The binder covers a patch of the [SSU ribosomal protein S18P]-alanine acetyltransferase from Aliidiomarina where strands, a helix and several loops meet. The strands mix hydrophobic and charged side chains, while the loops add a tryptophan and neighboring tyrosines. Every structure and binding effect described here is a computational prediction, not a measurement.

The target sequence: MSAVCLKPDLALVHFDPTEPEFYLLECAAHGAPWSRAMFIQCSGRLYRTRALYAAGQLVGFSICYLVADEVTLMNIAVHPKHQGNGYGRVLFQDIIDFISDQHGQRQRTLFLEVRESNHAAIALYQRFGLSDIGRRPGYYPPIPPATANETAVVMRLGQGHA

The starting design, a 64-residue minibinder: SREEMIERMLKEYQERFAKAHKEKDKEALKKLYRDTTLFVHNNNAGSEEFAELIKRTLEAIAEL

Modelled complex:
């Protein structure tokens, strides 16, 4: 079976965090969203901001920070109405493709932090080969109605050996 | 309180910077940069002091 006819109608494009639709998505997708001020600061040249569109509709985004040989996934979101369709995986694969050369060898180390309770995201990251390298107790602010801070799981994907 | 946590973390990160910078420890500086940047965004902790620390940390990484 040829896979050529199975390409989805998806588009990944760079986005400007100051355009309001992206912050609206941030607020819809996260129980403890970033402030607008922190969100729009991710527009400098050290940031990689990618939006995913499906059939012309904005469905999700990712924000990475780039320093030296490291990429940090700072924020990834899929709009609640579009969750369960694999779009989180598409956004994450876009990051993996970015850090990899034309032969699939990773040229940068990837770091991220994720709420301990976010089992779906942790499972996704583990399937991409990320390892749990530590935890930060009491790190994330609570998601209402919860009042207790939440532990972060720190995860890493190393460079590919050439 | 949240304000007390943010002040405590700023002081901790400043001390980590001083040590890593003096020791020319690039890996410690890179880790500090990640920790500080993520903390600021995830806790809405932006300030002039954090911005300066992040800037200095990036400059120190670039020097090594």
């Amino acid at each position: 079976m040829s896979a050529v006819c199975l390409k989805p109608d998806l588009a990944l494009v760079h986005f400007d965090p100051t355009e309001p639709e992206f912050y609206l998505l941030e607020c819809a997708a996260h129980g403890a969203p970033w402030s607008r001020a922190m969100f729009i600061q991710c527009s400098g040249r050290l940031y990689r901001t990618r939006a995913l569109y499906a059939a012309g509709q904005l469905v999700g985004f990712s924000i990475c920070y780039l320093v030296a040989d490291e990429v940090t996934l700072m924020n990834i979101a899929v709009h609640p109405k579009h969750q369960g369709n694999g779009y989180g995986r598409v956004l994450f694969q876009d990051i993996i493709d970015f850090i990899s050369d034309q032969h699939g060898q990773r040229q940068r180390t990837l770091f991220l932090e994720v709420r301990e309770s976010n089992h779906a995201a942790i499972a996704l990251y583990q399937r991409f080969g990320l390892s749990d390298i530590g935890r930060r107790p009491g790190y994330y602010p609570p998601i209402p109605p919860a009042t207790a801070n939440e532990t972060a799981v720190v995860m890493r994907l190393g460079q590919g050996h050439a | 309180s949240r304000e007390e946590m943010i002040e405590r973390m700023l002081k901790e990160y400043q001390e980590r910077f001083a040590k890593a910078h003096k020791e020319k420890d690039k890996e410690a500086l890179k880790k500090l940069y990640r920790d500080t940047t993520l903390f600021v965004h995830n806790n809405n902790a932006g300030s002039e002091e954090f911005a300066e620390l992040i800037k200095r940390t990036l400059e120190a990484i670039a020097e090594l």

The binder's second helix makes most of the initial contacts, with help from the third. Each mutant is built on, and compared with, the working design, meaning the best one so far.

## K31T and Y33R

Consider K31T with Y33R: predicted affinity falls far below that of the starting design. In the second helix, Y33 lies against target Y65 and V67. Arginine hydrogen-bonds to Y65 but lets go of V67, as does binder I61. T31 removes a positive charge near target R136 and makes no steady contact. Lost packing may outweigh that relief, though the mutations cannot be judged separately.

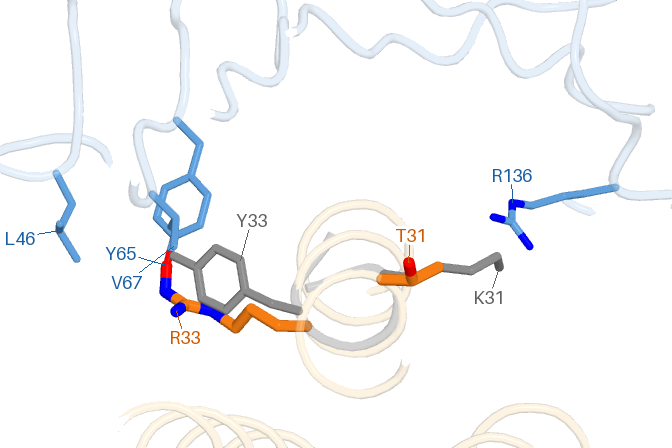
K31T and Y33R near target Y65, V67 and R136, with old side chains gray, new ones orange and target residues blue. Here and below, any dashes link polar atoms that lie close in one sampled model; the text follows the consensus of the predictions, so the two can differ.

## K31W and Y33Q

Predicted binding by the K31W and Y33Q mutant resembles that of the working design, so neither mutation is kept. Glutamine also hydrogen-bonds to target Y65 and gives up V67, while W31 finds a hydrophobic resting place on target F111 and I133. Gain and loss may cancel.

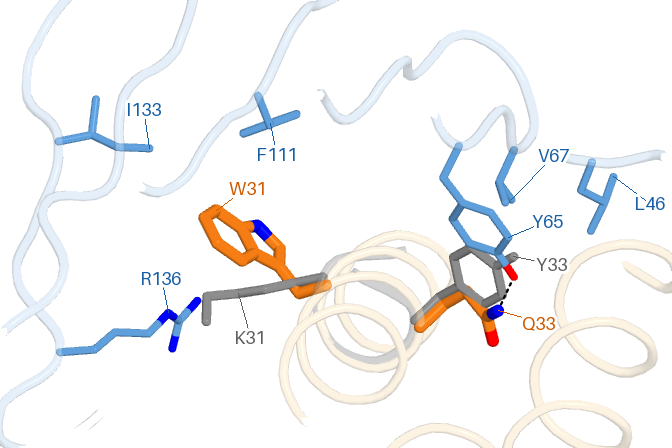
K31W and Y33Q with target Y65, V67, F111 and I133.

## H41F

Adding H41F leaves the modelled grip about the same, and the working design stands. Late in the second helix, H41 nestles among target W34, M38 and M74 and hydrogen-bonds to the M38 backbone. Phenylalanine gives up that bond but also reaches target C42 and Y47, apparently an even trade.

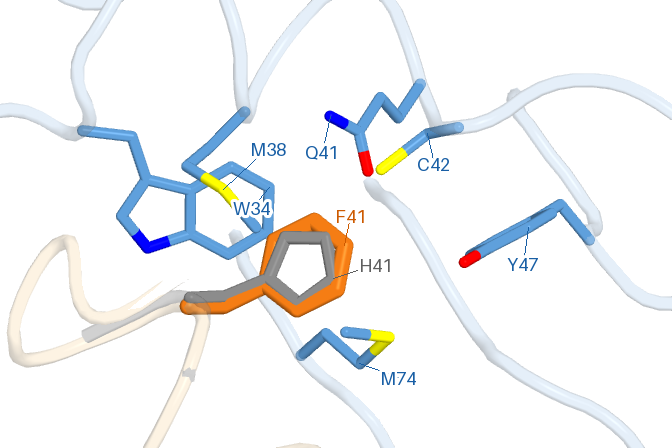
H41F among target W34, M38, C42, Y47 and M74.

## L38K and I54K

With L38K and I54K, predicted affinity drops sharply. K38 still meets target T72, M74 and E113, but putting a charge in leucine's packed position is probably costly. Position 54, in the third helix, has no steady target contact before or after, so any effect there may act through the binder's fold.

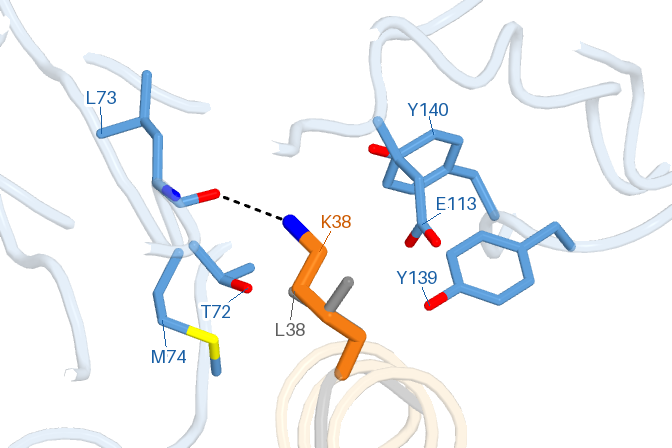
L38K beside target T72, M74 and E113.

## N42W

The N42W mutant trails the working design in predicted binding. Binder N42 hydrogen-bonds to target W34 and rests on Y140. Tryptophan instead presses against target H30, W34 and N75 and bonds to the M74 backbone, suggesting that new contacts do not make up for the small amide's fit.

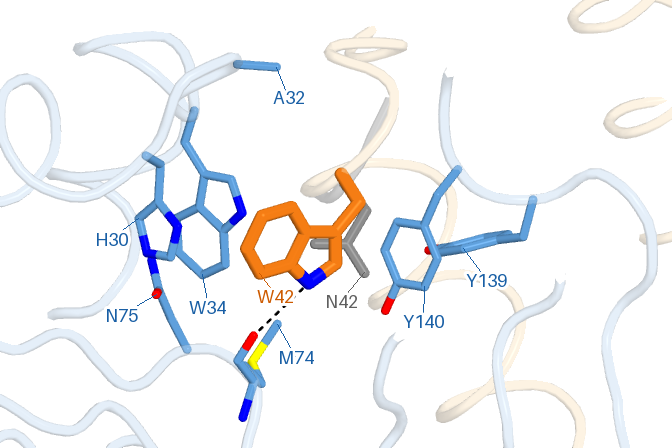
N42W with target H30, W34, M74, N75 and Y140.

## K30A

Introducing K30A greatly loosens the predicted grip. From the second helix, K30 forms salt bridges with target D69 and E70, whereas alanine only grazes E70. Binder R2 gains contacts with target P141 and N149, but the lost charge pairing seems to matter more.

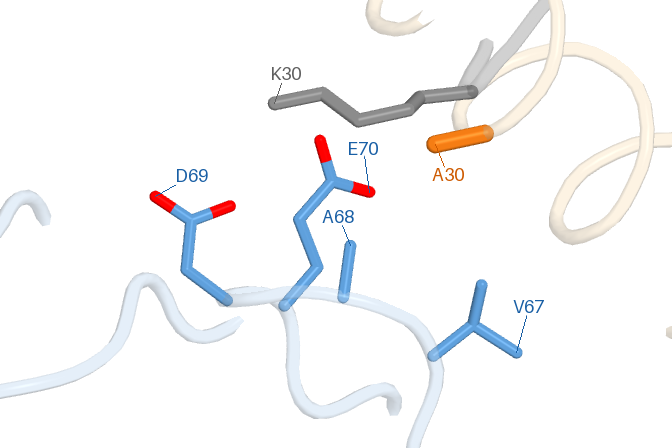
K30A next to target D69 and E70.

## R34M

Take R34M: computed affinity is much lower. Midway along the second helix, R34 forms a salt bridge with target E70 and leans on F111. Methionine cannot pair with an acid, a plausible cause, although this mutant cannot be placed reliably on the target.

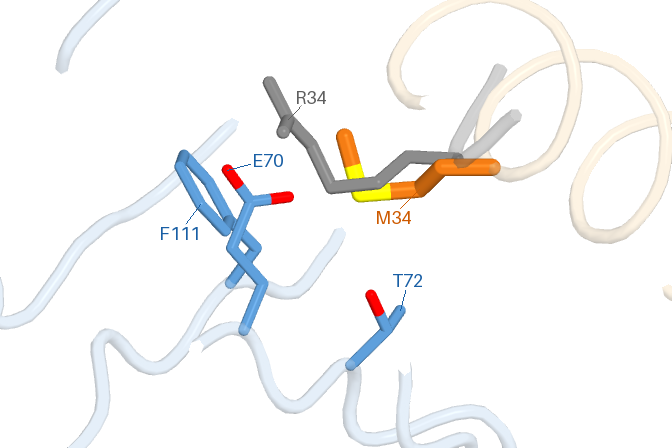
R34M with target E70, T72 and F111.

## N44Y

Predicted binding by N44Y falls far behind the working design. N44, in the loop after the second helix, hydrogen-bonds to target S35 and sits against it. Tyrosine may be too bulky here, but the mutant's position is too uncertain to tell.

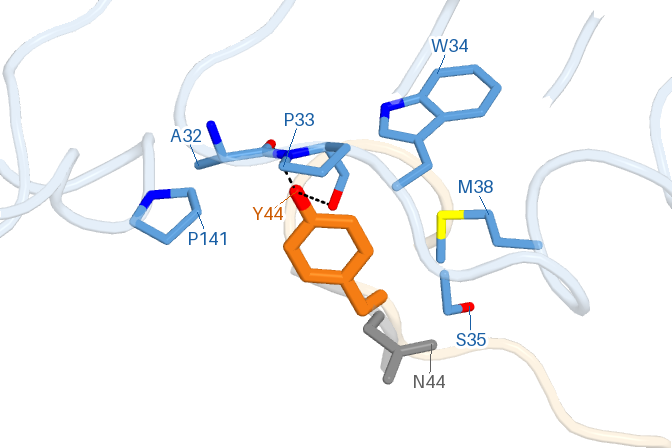
N44Y near target W34, S35 and P141.

## H41W and N42M

Grafting on H41W and N42M weakens the modelled grip severely, and no dependable bound arrangement emerges. The original residues both touch target W34. Tryptophan might crowd that site, and methionine lacks asparagine's hydrogen-bonding amide, so either could be responsible.

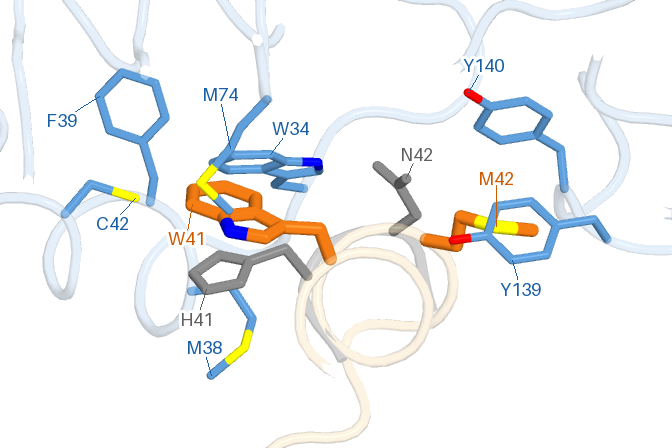
H41W and N42M laid onto the earlier design's pose, near target W34, M38, M74 and Y140.

## K26Y

Consider K26Y: predicted affinity rises, and this mutant becomes the working design. Near the start of the second helix, lysine has no lasting target contact, and tyrosine only brushes target A68. So light a touch does not readily explain the gain.

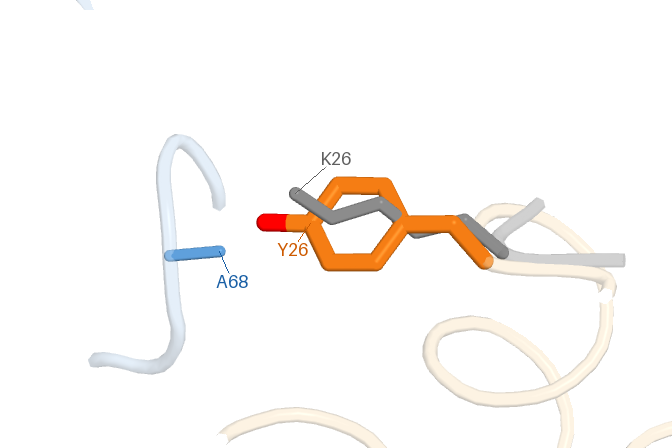
K26Y beside target A68.

## Y26E and D35P

The Y26E and D35P mutant roughly matches the working design in predicted binding and is not kept. E26 loses touch with target A68. In the second helix, D35 pairs with target R136 but sits near the like-charged E113. Proline removes attraction and repulsion together and rests against R136, which may balance out, despite its tendency to disrupt helices.

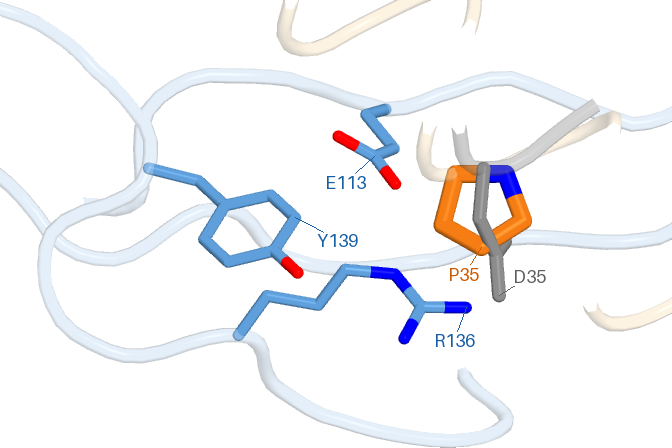
D35P with target E113, R136 and Y139.

## F39K and N42D

Adding F39K and N42D greatly weakens the predicted grip, leaving no trustworthy placement. Binder F39 lies against target Y139, while N42 hydrogen-bonds to target W34 and Y139 and touches Y140. Charged side chains probably suit this aromatic neighborhood poorly, though neither mutation is tested alone.

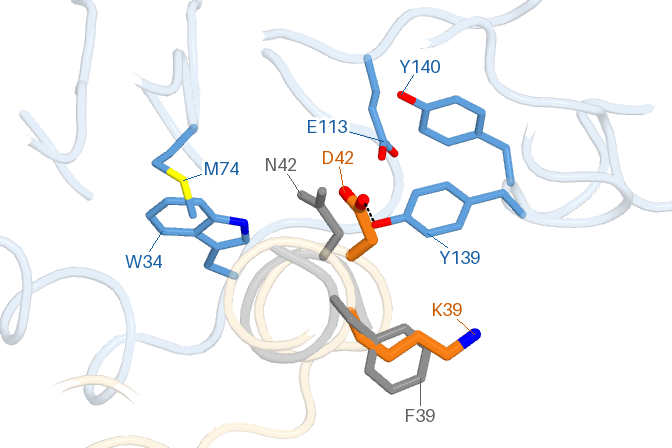
F39K and N42D near target W34, Y139 and Y140.

## H41I

With H41I, computed affinity falls steeply. Histidine fits against target W34, M38 and M74, but the mutant's contacts cannot be assigned reliably. Since phenylalanine is tolerated, the site may prefer a modest, flat ring to a branched side chain.

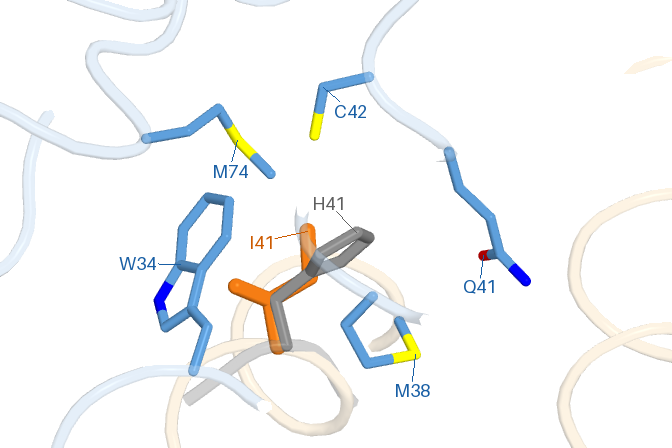
H41I among target W34, M38 and M74.

## R34Q

Predicted binding by R34Q lags far behind the working design. Glutamine stays against target T72 and F111 and hydrogen-bonds to T72, but loses the E70 salt bridge and contact with Y65. Together with R34M, this suggests that arginine's charge and reach matter.

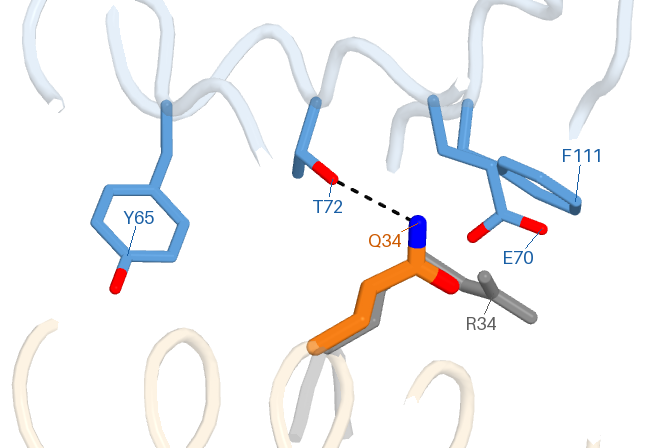
R34Q with target Y65, E70, T72 and F111.

## K30R

Swapping in K30R loosens the modelled grip a great deal. Arginine keeps the salt bridges to target D69 and E70, while a hydrogen bond to target Y65 is lost from binder R34's backbone and gained by binder Y33. These contacts do not explain the drop, but charge alone seems insufficient here.

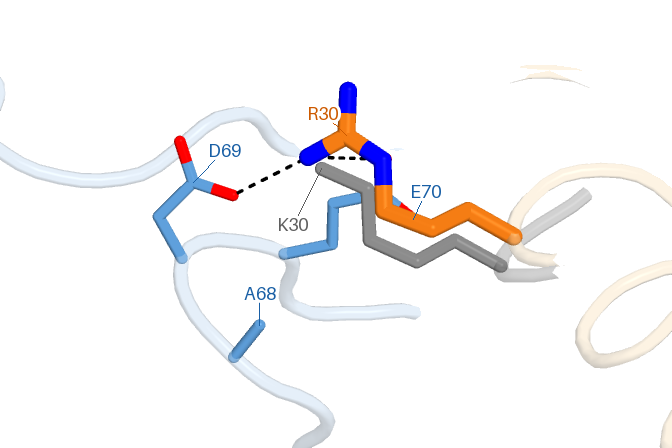
K30R next to target A68, D69 and E70.

## D35E and H41F

Take D35E with H41F: predicted affinity goes up, and both join the working design. E35 lies against target R136, without aspartate's salt bridge or its close approach to target E113. F41 adds target C42 to its packing partners. Elsewhere, binder Y13 hydrogen-bonds to target R136 and binder V40 meets target M38. The earlier neutral result for H41F points to D35E or the combination, but that comparison predates K26Y.

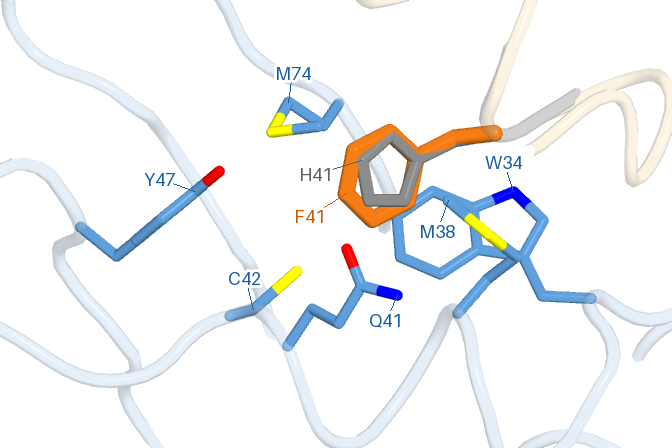
H41F with target W34, M38, C42 and M74.

## M5Q and I61Y

The M5Q and I61Y mutant falls far short of the working design in predicted binding. In the first helix, Q5 replaces light contacts with a hydrogen bond to the backbone of target G138. In the third, Y61 meets target A68 instead of V67, and binder L58 also loses V67. Uncovering that valine may be the cost, though either mutation could contribute.

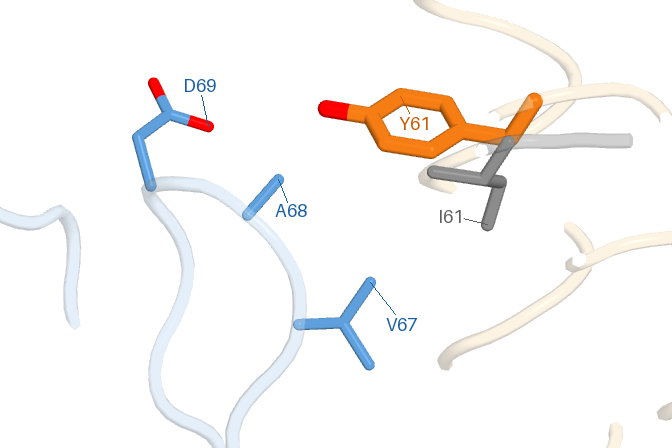
I61Y near target V67, A68 and D69.

## Y33V

Grafting on Y33V tightens the predicted grip, and the mutation is carried forward. Valine keeps target V67 but leaves Y65, which now hydrogen-bonds to binder T37. T37 also regains target M74, and binder F41 reaches target Y47. The smaller hydrophobic side chain may let the helix settle better, even though binder K30 loses its salt bridge to target E70.

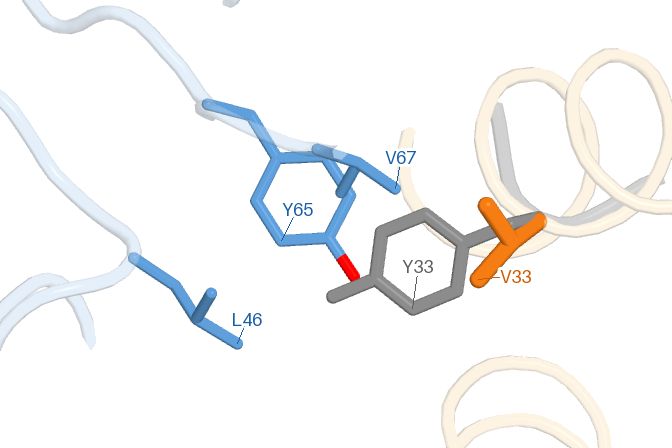
Y33V with target L46, Y65 and V67.

## I61V

With I61V, predicted affinity is essentially unchanged, and the working design stays. Either side chain only skims target V67 and A68, so trimming it probably matters little. Binder L58 picks up target L46 without evident benefit.

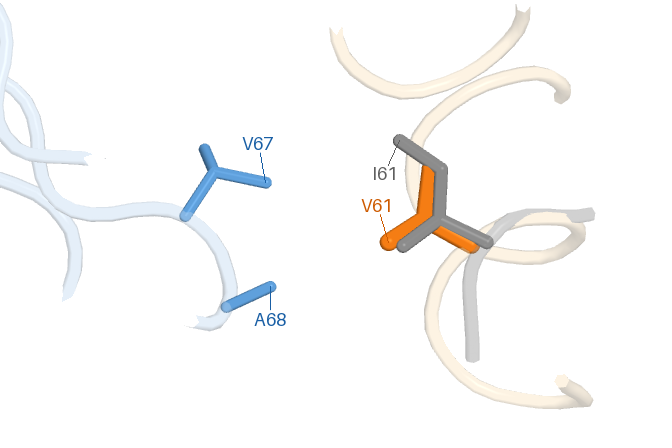
I61V beside target V67 and A68.

## What this target wants

The best design carries K26Y, Y33V, D35E and H41F. It is predicted to bind far better than the start, with a confidently modelled interface.

Its sequence: SREEMIERMLKEYQERFAKAHKEKDYEALKKLVRETTLFVFNNNAGSEEFAELIKRTLEAIAEL

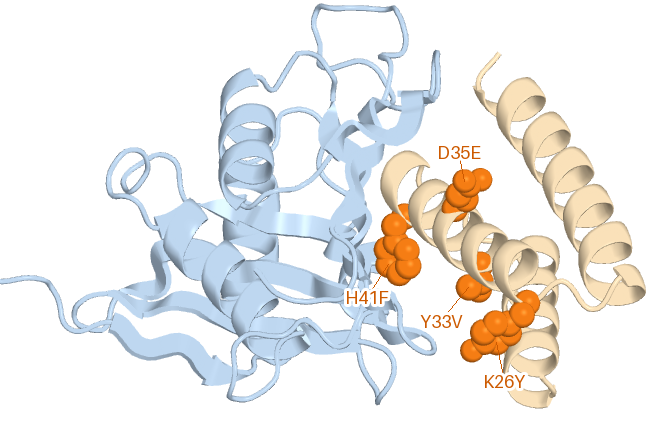
The final complex, with the target pale blue, the binder pale orange and side chains that differ from the start as orange spheres.

The predictions favor an interface carried by the binder's second helix. Facing the target's acidic D69 and E70, they prefer lysine at binder position 30 and arginine at 34. Across the strands, they favor a small hydrophobic residue at 33 against target V67, supported by binder L58, with binder T37 and L38 covering target M74.

Farther along, phenylalanine at 41 suits the hydrophobic site around target W34 and M38. The favored design retains F39 against target Y139 and small hydrogen-bonding amides at 42 and 44. Tyrosine at 26 and glutamate at 35 are also favored, for less certain reasons.

The predictions argue against removing the charge at 30 or 34, arginine at 30, isoleucine at 41, and large aromatics at 42 or 44. More tentatively, since the evidence comes from paired mutations, they discourage new charges at 33, 38, 39 or 42 and a bulky ring at 61.